# A minibinder against a Trichinella neurotrophin receptor-interacting factor-like protein

Target sequence, possibly a single domain of the protein: METNYFCELCNKDFPTCSRYQMHMNIHLGIRPFACQTCGKRFNNRGAKHNHMKMHSNVLPYDCPLCGKSFHWELSLKQHLKSHANHGHITYNMVN

Starting binder, 87 residues: SEEVRLVARAAEEAQILVEEAFANEEQYSDEELDRISNAAFRFFASLLSSESPALRRVGVEGMADHIAYMSGIGDEEAREQAERLAQ

Computed backbone of the complex, before any changes:
Amino acid sequence: METNYFCELCNKDFPTCSRYQMHMNIHLGIRPFACQTCGKRFNNRGAKHNHMKMHSNVLPYDCPLCGKSFHWELSLKQHLKSHANHGHITYNMVN
Amino acid sequence: SEEVRLVARAAEEAQILVEEAFANEEQYSDEELDRISNAAFRFFASLLSSESPALRRVGVEGMADHIAYMSGIGDEEAREQAERLAQ
Repeated sequence: METNYFCELCNKDFPTCSRYQMHMNIHLGIRPFACQTCGKRFNNRGAKHNHMKMHSNVLPYDCPLCGKSFHWELSLKQHLKSHANHGHITYNMVN
Repeated sequence: SEEVRLVARAAEEAQILVEEAFANEEQYSDEELDRISNAAFRFFASLLSSESPALRRVGVEGMADHIAYMSGIGDEEAREQAERLAQ
């Protein structure tokens, strides 16, 4: 059976109803999920979840050598390998 | 090729699983949600490092979808970020 979640505004198909709904929320200006701390609103739960890390005592993945911030652990580890290759200190934890 | 098709299906399924986990977030701890989203990110990142141009393209598409979802941004901006990571 053909299932077609199609946005005529962008001429784009989506693989699931959830992805389609999130996409259409952007066009409609609908952001159902609100941060309780700062009031910022998001079109999906994953974006809100990722944002909430800014309010916790557990900081985002920040490089201690240059101050670049990363939302994902692997990105920070790959970035720290660049510093190590240039004779910087060995990355020694965060997790 | 058969490998590329199988990997493309796995990439699409991986991001769908991320989105479904957040849709049912009451069933998961925050740590479990982070592990699920990080696992998907690592899978897409591994494809970006592939020697196969076809697999790298699959990785860019999956990473773009992942970034759009996890950052709440539009598809064009997400694709630009995914392409920068592929460099």

## The site

The binder has four helices. At the start, its I16 rests on target P15 and T16, while its acidic E19, D65 and D75 pair with target R19 and K12. Binder F22, Y69 and M70 cover the target stretch from N44 to N50, binder D30, L33 and D34 gather around target H49, and binder F41 lies against target W72 and L74.

All structures and binding outcomes here are computed, not measured. Each round changes the best design so far, and its changes carry forward only if they improve the prediction.

## Helix 1 and the charged contacts

Round 1. I16T+S71Q is predicted to bind far more tightly than the starting design. The binder's isoleucine lay against target P15 and T16, whereas the threonine touches target R19 and hydrogen bonds to it. Binder position 71 only grazes target A47 before and after. The binder also repositions, bringing its Q15 against R19 and giving its Y69 a hydrogen bond to the target G46 backbone. A small hydroxyl side chain plausibly suits the arginine, though the credit cannot be divided. Both changes are kept.

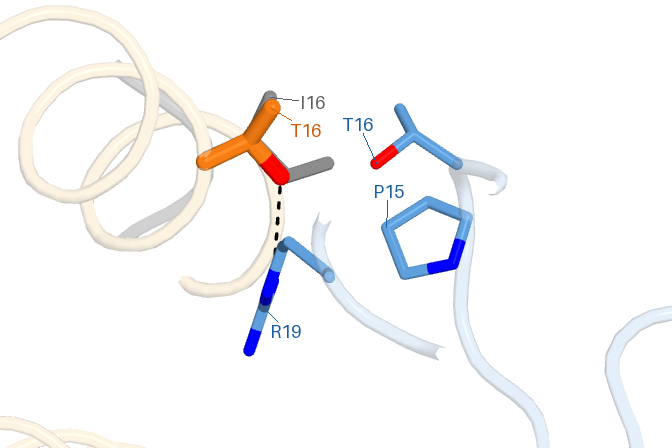
I16T beside target P15, T16 and R19, with the old side chain gray, the new one orange and target residues blue. Throughout, dashed lines are the polar contacts of just the one model drawn; the discussion ignores those that don't recur across predictions.

Round 2. For A45D+D75E+E76D, the predicted effect on binding is plainly favorable. Binder A45 had no lasting contact, but the aspartate forms a salt bridge with target K77. Binder E75 keeps the bridge to target K12 and also reaches C10, while position 76 stays off the target. The binder settles differently again, its R42 pairing with target E73 and its F41 lying against L74 and K77. Better charge matching is a likely explanation. All three changes are kept.

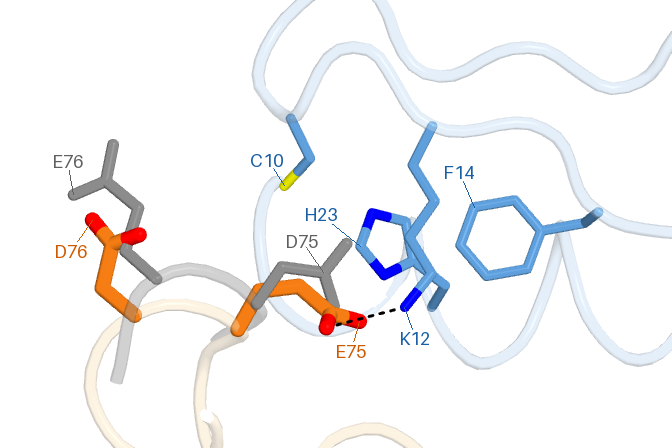
D75E and E76D with target C10, K12, F14 and H23.

## Helix 3 and its neighbors

Round 3. With R42K+G72S+I73K, predicted binding is sharply down. The model finds no reliable placement for the binder, so there are no new contacts to read. Previously, binder R42 paired with target E73, G72 lay close to target I26, N43, N44 and A47, and I73 brushed I26. A side chain at 72 may crowd this space, and lysine may be a poor neighbor for the nonpolar I26.

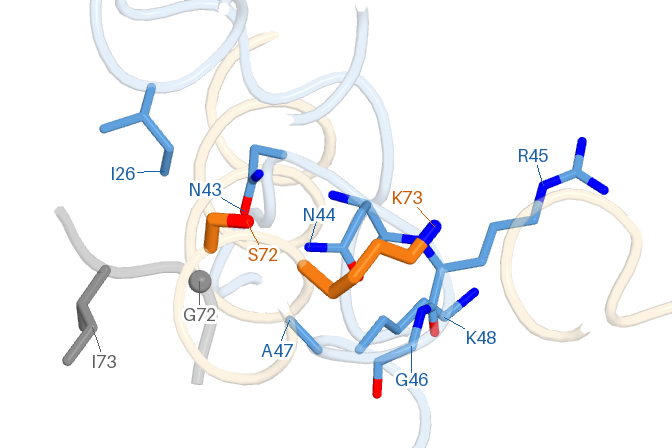
G72S and I73K laid onto the earlier design's pose, near target I26 and N43 through K48.

Round 4. The binder bearing R42K+Y69Q+M70N is expected to hold the target far less well than the best design so far. Binder K42 still pairs with target E73, and positions 69 and 70 keep their backbone hydrogen bonds to target N44 and N50. However, the tyrosine's cover over N44 and G46 goes, along with its bond to G46 and the methionine's contact with N50. Helix 1 also loses contacts at target P15 and R19. New backbone bonds to target A47 and N43 apparently do not compensate.

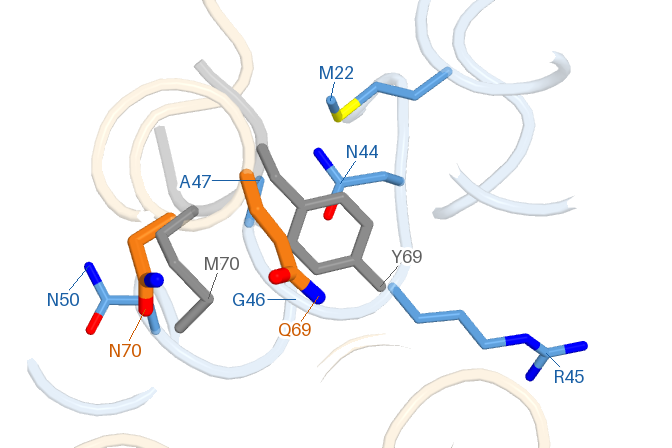
Y69Q and M70N with target M22, N44 through A47, and N50.

Round 5. E20M+I67L probably binds much more loosely than the best design so far. Binder E20 only brushed target T16, the methionine finds no partner, and leucine at 67 meets target L74 as isoleucine did. These local contacts do not explain the drop. Elsewhere, binder Y69 gains target M22, but close contacts with target P15, R19 and K77 are lost.

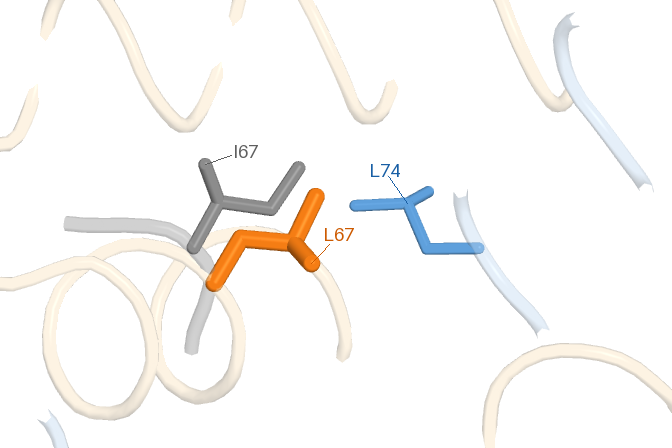
I67L beside target L74.

Round 6. The prediction for F41I+M70L is plainly unfavorable. The ring of binder F41 spanned target E73, L74 and K77, whereas the shorter isoleucine only just reaches K77. Binder L70 keeps the contacts with target N50 and adds G46. Binder N38 gains target E73, and F22 loses target R45. Losing the broad ring seems the likelier cost.

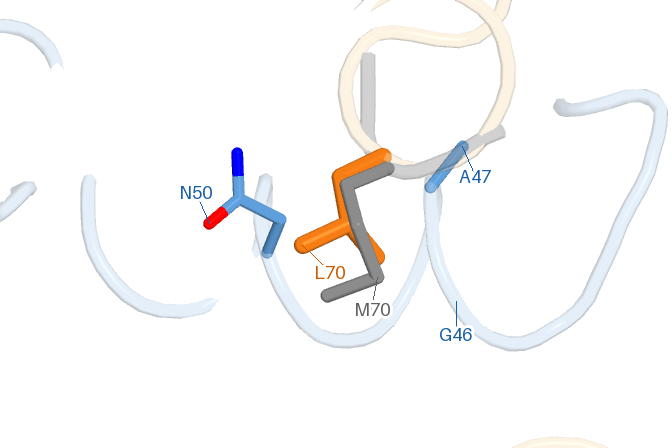
M70L with target G46, A47 and N50.

Round 7. For F41M+Q71Y+R84T, the model puts binding far down. Of the ring's partners, binder M41 retains only target L74. Tyrosine at 71 turns a glancing contact into a firm one with target W72 and L74, and position 84 stays marginal at target K81. Binder Y69 loses its hydrogen bond to target G46. Added bulk at 71 may disturb how helix 3 sits, on top of the reduced cover at 41.

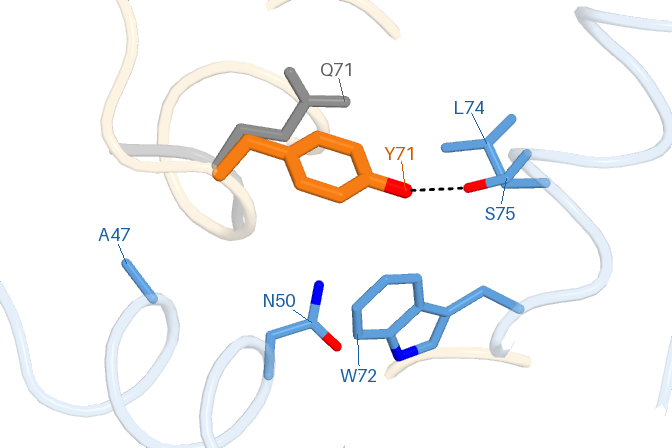
Q71Y with target A47, N50, W72, L74 and S75.

## Around target R19 and the interface edges

Round 8. The binder bearing E19D+Y69E+E75W is predicted to stick about as well as the best design so far. Binder D19 loses the salt bridge to target R19, but still touches it, meets M22 and hydrogen bonds to S18. Binder E69 gives up the ring's contacts, keeps the backbone bond to target N44 and forms its own bridge to R19. Binder W75 trades the bridge to target K12 for surface contact. The new acid at 69 may make up for the bridge lost at 19. The changes are not kept.

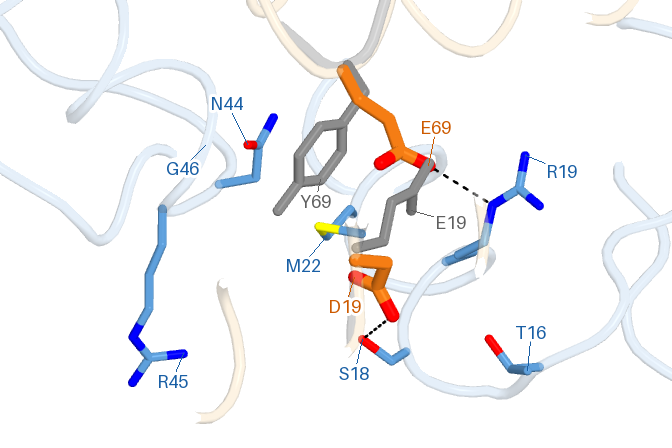
Y69E and E19D with target T16, S18, R19, M22 and N44 through G46.

Round 9. Q15I+T16D+D65R is likely to bind far more weakly than the best design so far. Binder I15 loses the glutamine's contact with target R19, while D16 replaces the threonine's hydrogen bond with a salt bridge. Binder D65 had bridged both target K12 and R19, and arginine instead puts a positive charge beside K12. Binder E12 also leaves target P15 and R19. Repulsion at this basic patch probably outweighs the new bridge.

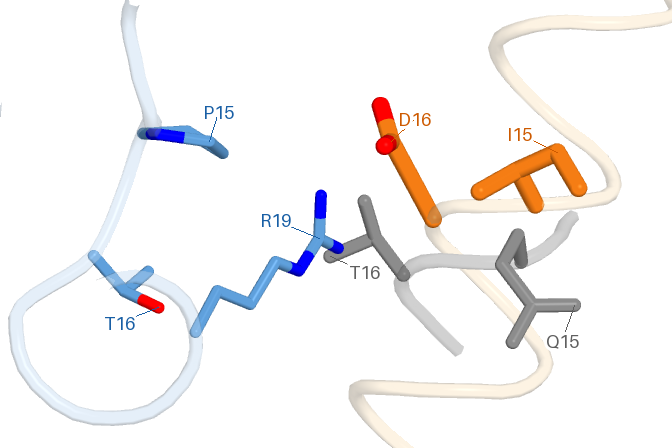
T16D and Q15I with target P15, T16 and R19.

Round 10. L33V+R42K+R84F is predicted to be neutral. Binder V33 still rests on target H49, K42 preserves the bridge to target E73, and F84 turns a slight touch into a firmer contact with target Q78 and K81. That extra contact brings no net gain, and nothing is carried forward. Since lysine at 42 is tolerated here, the other changes in rounds 3 and 4 are the likelier causes of those losses.

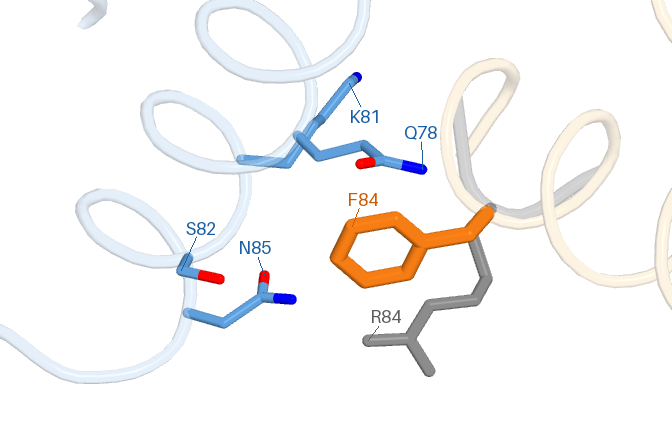
R84F with target Q78, K81, S82 and N85.

Round 11. Computed binding falls steeply with E19L+G72R. No trustworthy complex emerges. Leucine cannot form the salt bridge that binder E19 made with target R19, and arginine places a long, charged chain where binder G72 approached target I26, N43, N44 and A47. Crowding at 72 would also fit round 3, but either change could be responsible.

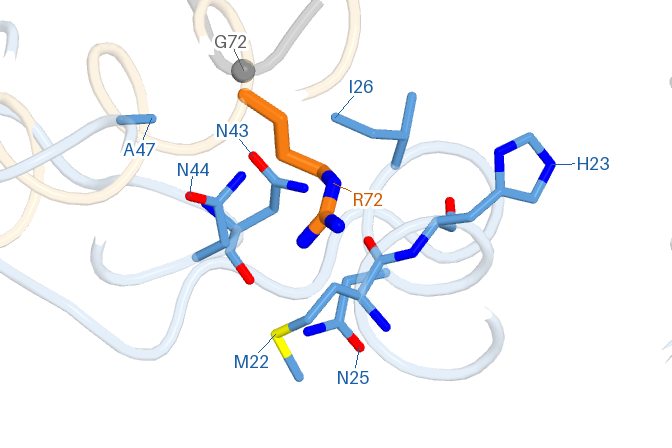
G72R laid onto the earlier design's pose, near target M22, H23, I26, N43, N44 and A47.

Round 12. The binder bearing E19K+I67V is modelled as sticking far less well than the best design so far. Binder K19 still touches target R19, but like charges now face each other where there was a salt bridge. Binder E12 and Q15 lose their hold on R19 too. The smaller valine at 67 hardly reaches target L74. Both repulsion and the thinner nonpolar contact may contribute.

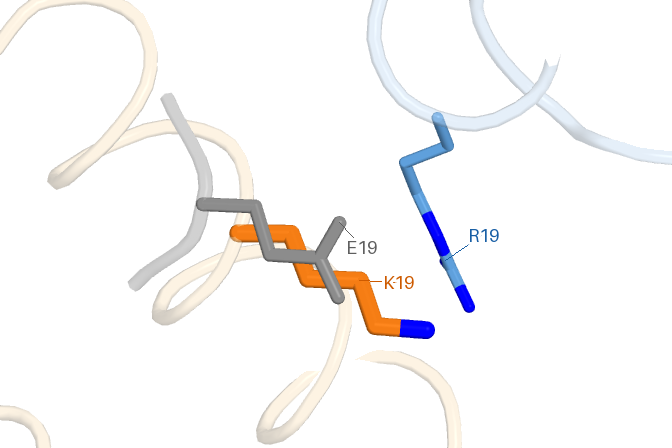
E19K beside target R19.

Round 13. E12P+E26K+D45E is probably a much looser binder than the best design so far. The model cannot dock it with any certainty. Binder E12 had touched target P15 and made a backbone hydrogen bond with R19, E26 had no lasting partner, and D45 paired with target K77. Proline lacks a backbone NH and tends to distort helices, so it is the natural suspect, although the other changes cannot be cleared.

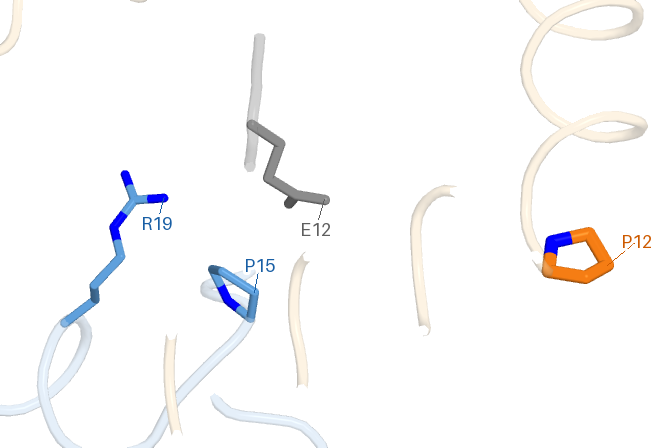
E12P laid onto the earlier design's pose, near target P15 and R19.

Round 14. The predicted effect of E25Y+N38Y is strongly unfavorable. Binder E25 lay against target R45; the tyrosine keeps that contact and adds S18 and a backbone bond to R45. Position 38 swaps a faint touch on target Y61 for one on E73. Binder F22 now meets target R19 and M22, while E12 and Q15 lose their contacts at P15 and R19. The added bulk may pull helix 1 out of its previous fit.

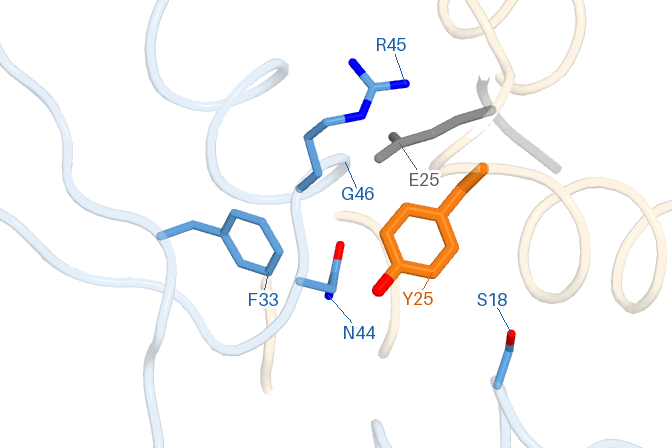
E25Y with target S18, F33 and N44 through G46, the old binder laid onto the new pose.

Round 15. With T16N+E26W+D65E, expected binding is plainly down. Binder N16 touches target R19 without the threonine's hydrogen bond. Binder E65 keeps the bridge to target K12 but loses the one to R19, and position 26 remains off the target. Binder E12 also lets go of P15 and R19. Even similar side chains seem to miss the geometry that the arginine needs.

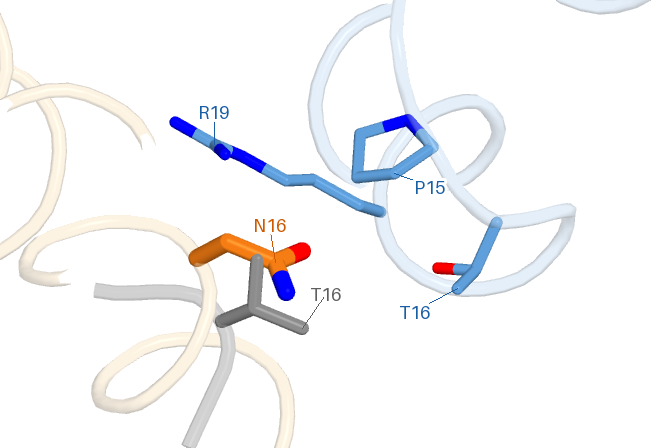
T16N with target P15, T16 and R19.

## From target N50 out to the flanks

Round 16. The binder bearing M70Y+L85V is predicted to hold on far less well than the best design so far. Binder Y70 meets target N50 much as methionine did. Binder L85 lay on target K77 and Q78, whereas valine lies on L74 and K77 and makes a backbone bond to K81. Binder E12 loses its bond to target R19, and E20 gains one to target T16. These modest differences give no clear reason for so large a loss.

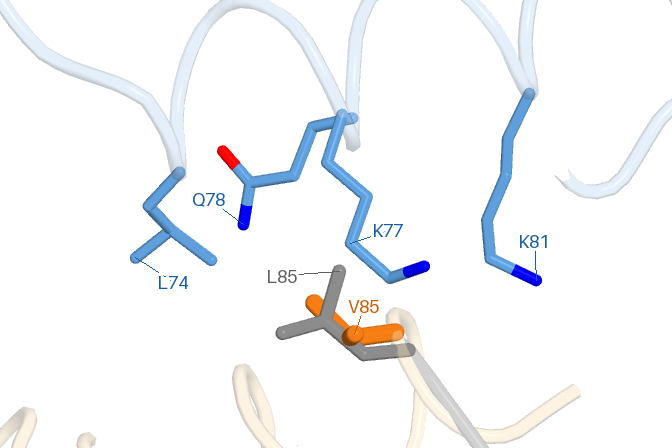
L85V with target L74, K77, Q78 and K81.

Round 17. E12V+M70Q+E75Q is probably indistinguishable in binding from the best design so far. Binder V12 retains the contact with target P15 and the backbone bond with R19. Binder Q70 keeps only its backbone bond to target N50, and Q75 touches target K12 without the salt bridge or the C10 contact. Backbone bonds need no particular side chain, which may explain the tolerance at 12 and 70. The changes are not kept.

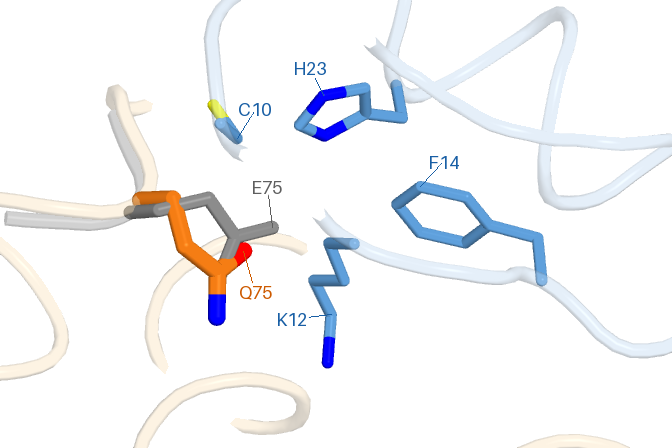
E75Q with target C10, K12, F14 and H23.

Round 18. E19S+F22Q is strongly unfavorable in the prediction. Binder S19 is uncharged and scarcely reaches target R19. The ring of binder F22 had covered target R45, G46 and H49, but glutamine hydrogen bonds to R19 instead. The binder moves, its E25 bonding to the backbone of R45 and G46 while E12 and Q15 lose their contacts. Helix 1 appears to lose its footing without the acid and the ring.

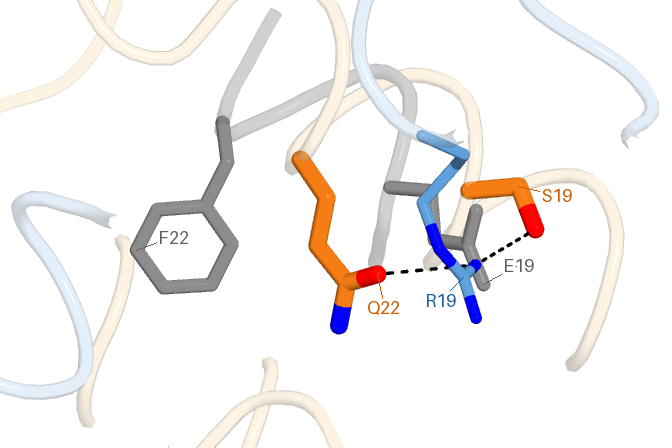
F22Q and E19S beside target R19, the old binder laid onto the new pose.

Round 19. For F41A+Q71M+I73K, predicted binding is far down. Binder A41 loses all of the ring's contacts with target E73, L74 and K77. Binder M71 only skims target A47 and N50, and K73 loses the isoleucine's slight touch on target I26. Binder M63 reaches L74, but contacts with target R19 and K12 thin out. As in rounds 6 and 7, the missing ring is a plausible contributor.

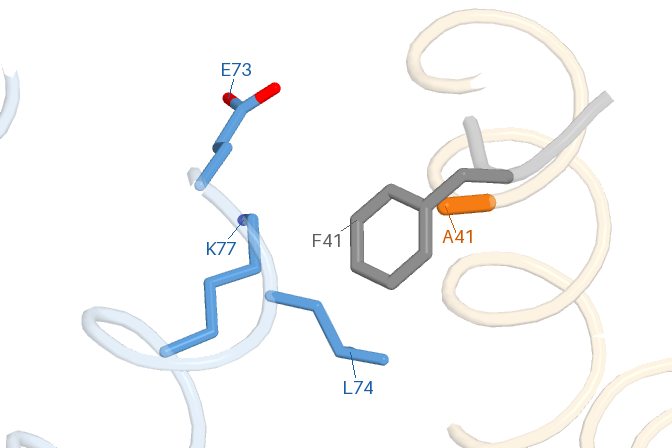
F41A with target E73, L74 and K77.

## What the target wants

The best design overall comes from round 2 and carries I16T+A45D+S71Q+D75E+E76D. It is predicted to bind far better than the start, with a confidently modelled interface.

Final sequence: SEEVRLVARAAEEAQTLVEEAFANEEQYSDEELDRISNAAFRFFDSLLSSESPALRRVGVEGMADHIAYMQGIGEDEAREQAERLAQ

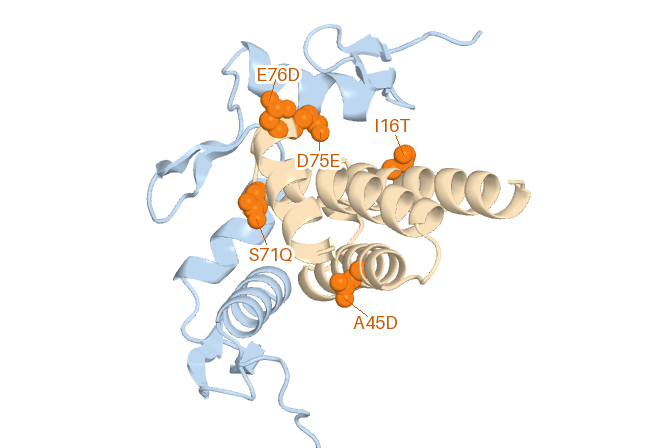
The whole final complex, with the target pale blue, the binder pale orange and side chains that differ from the start as orange spheres.

Changes always came in groups, so preferences at single positions are inferences. The predictions favor surrounding target R19 with polar and acidic binder residues: Q15, the hydroxyl of T16, E19, and D65, which also pairs with target K12. Farther along, they favor an acid at binder 45 facing target K77 and either arginine or lysine at 42 facing target E73.

They also favor aromatic rings at binder 22, over target R45, G46 and H49, and at 41, over target E73, L74 and K77. Binder I67 supports the L74 contact, and Y69 covers target N44 and G46, although glutamate at 69 is tolerated in one combination. Binder positions 12, 33, 70, 75 and 84 each accept at least one alternative.

The designs predicted to bind worse suggest avoiding positive charge at binder 19 or 65, a smaller side chain at 41, any side chain in place of G72, and proline at 12. Extra contacts from bulky residues at 25 or 71 bring no predicted benefit in the combinations tried, and many of the weaker designs share a loosened hold on target R19.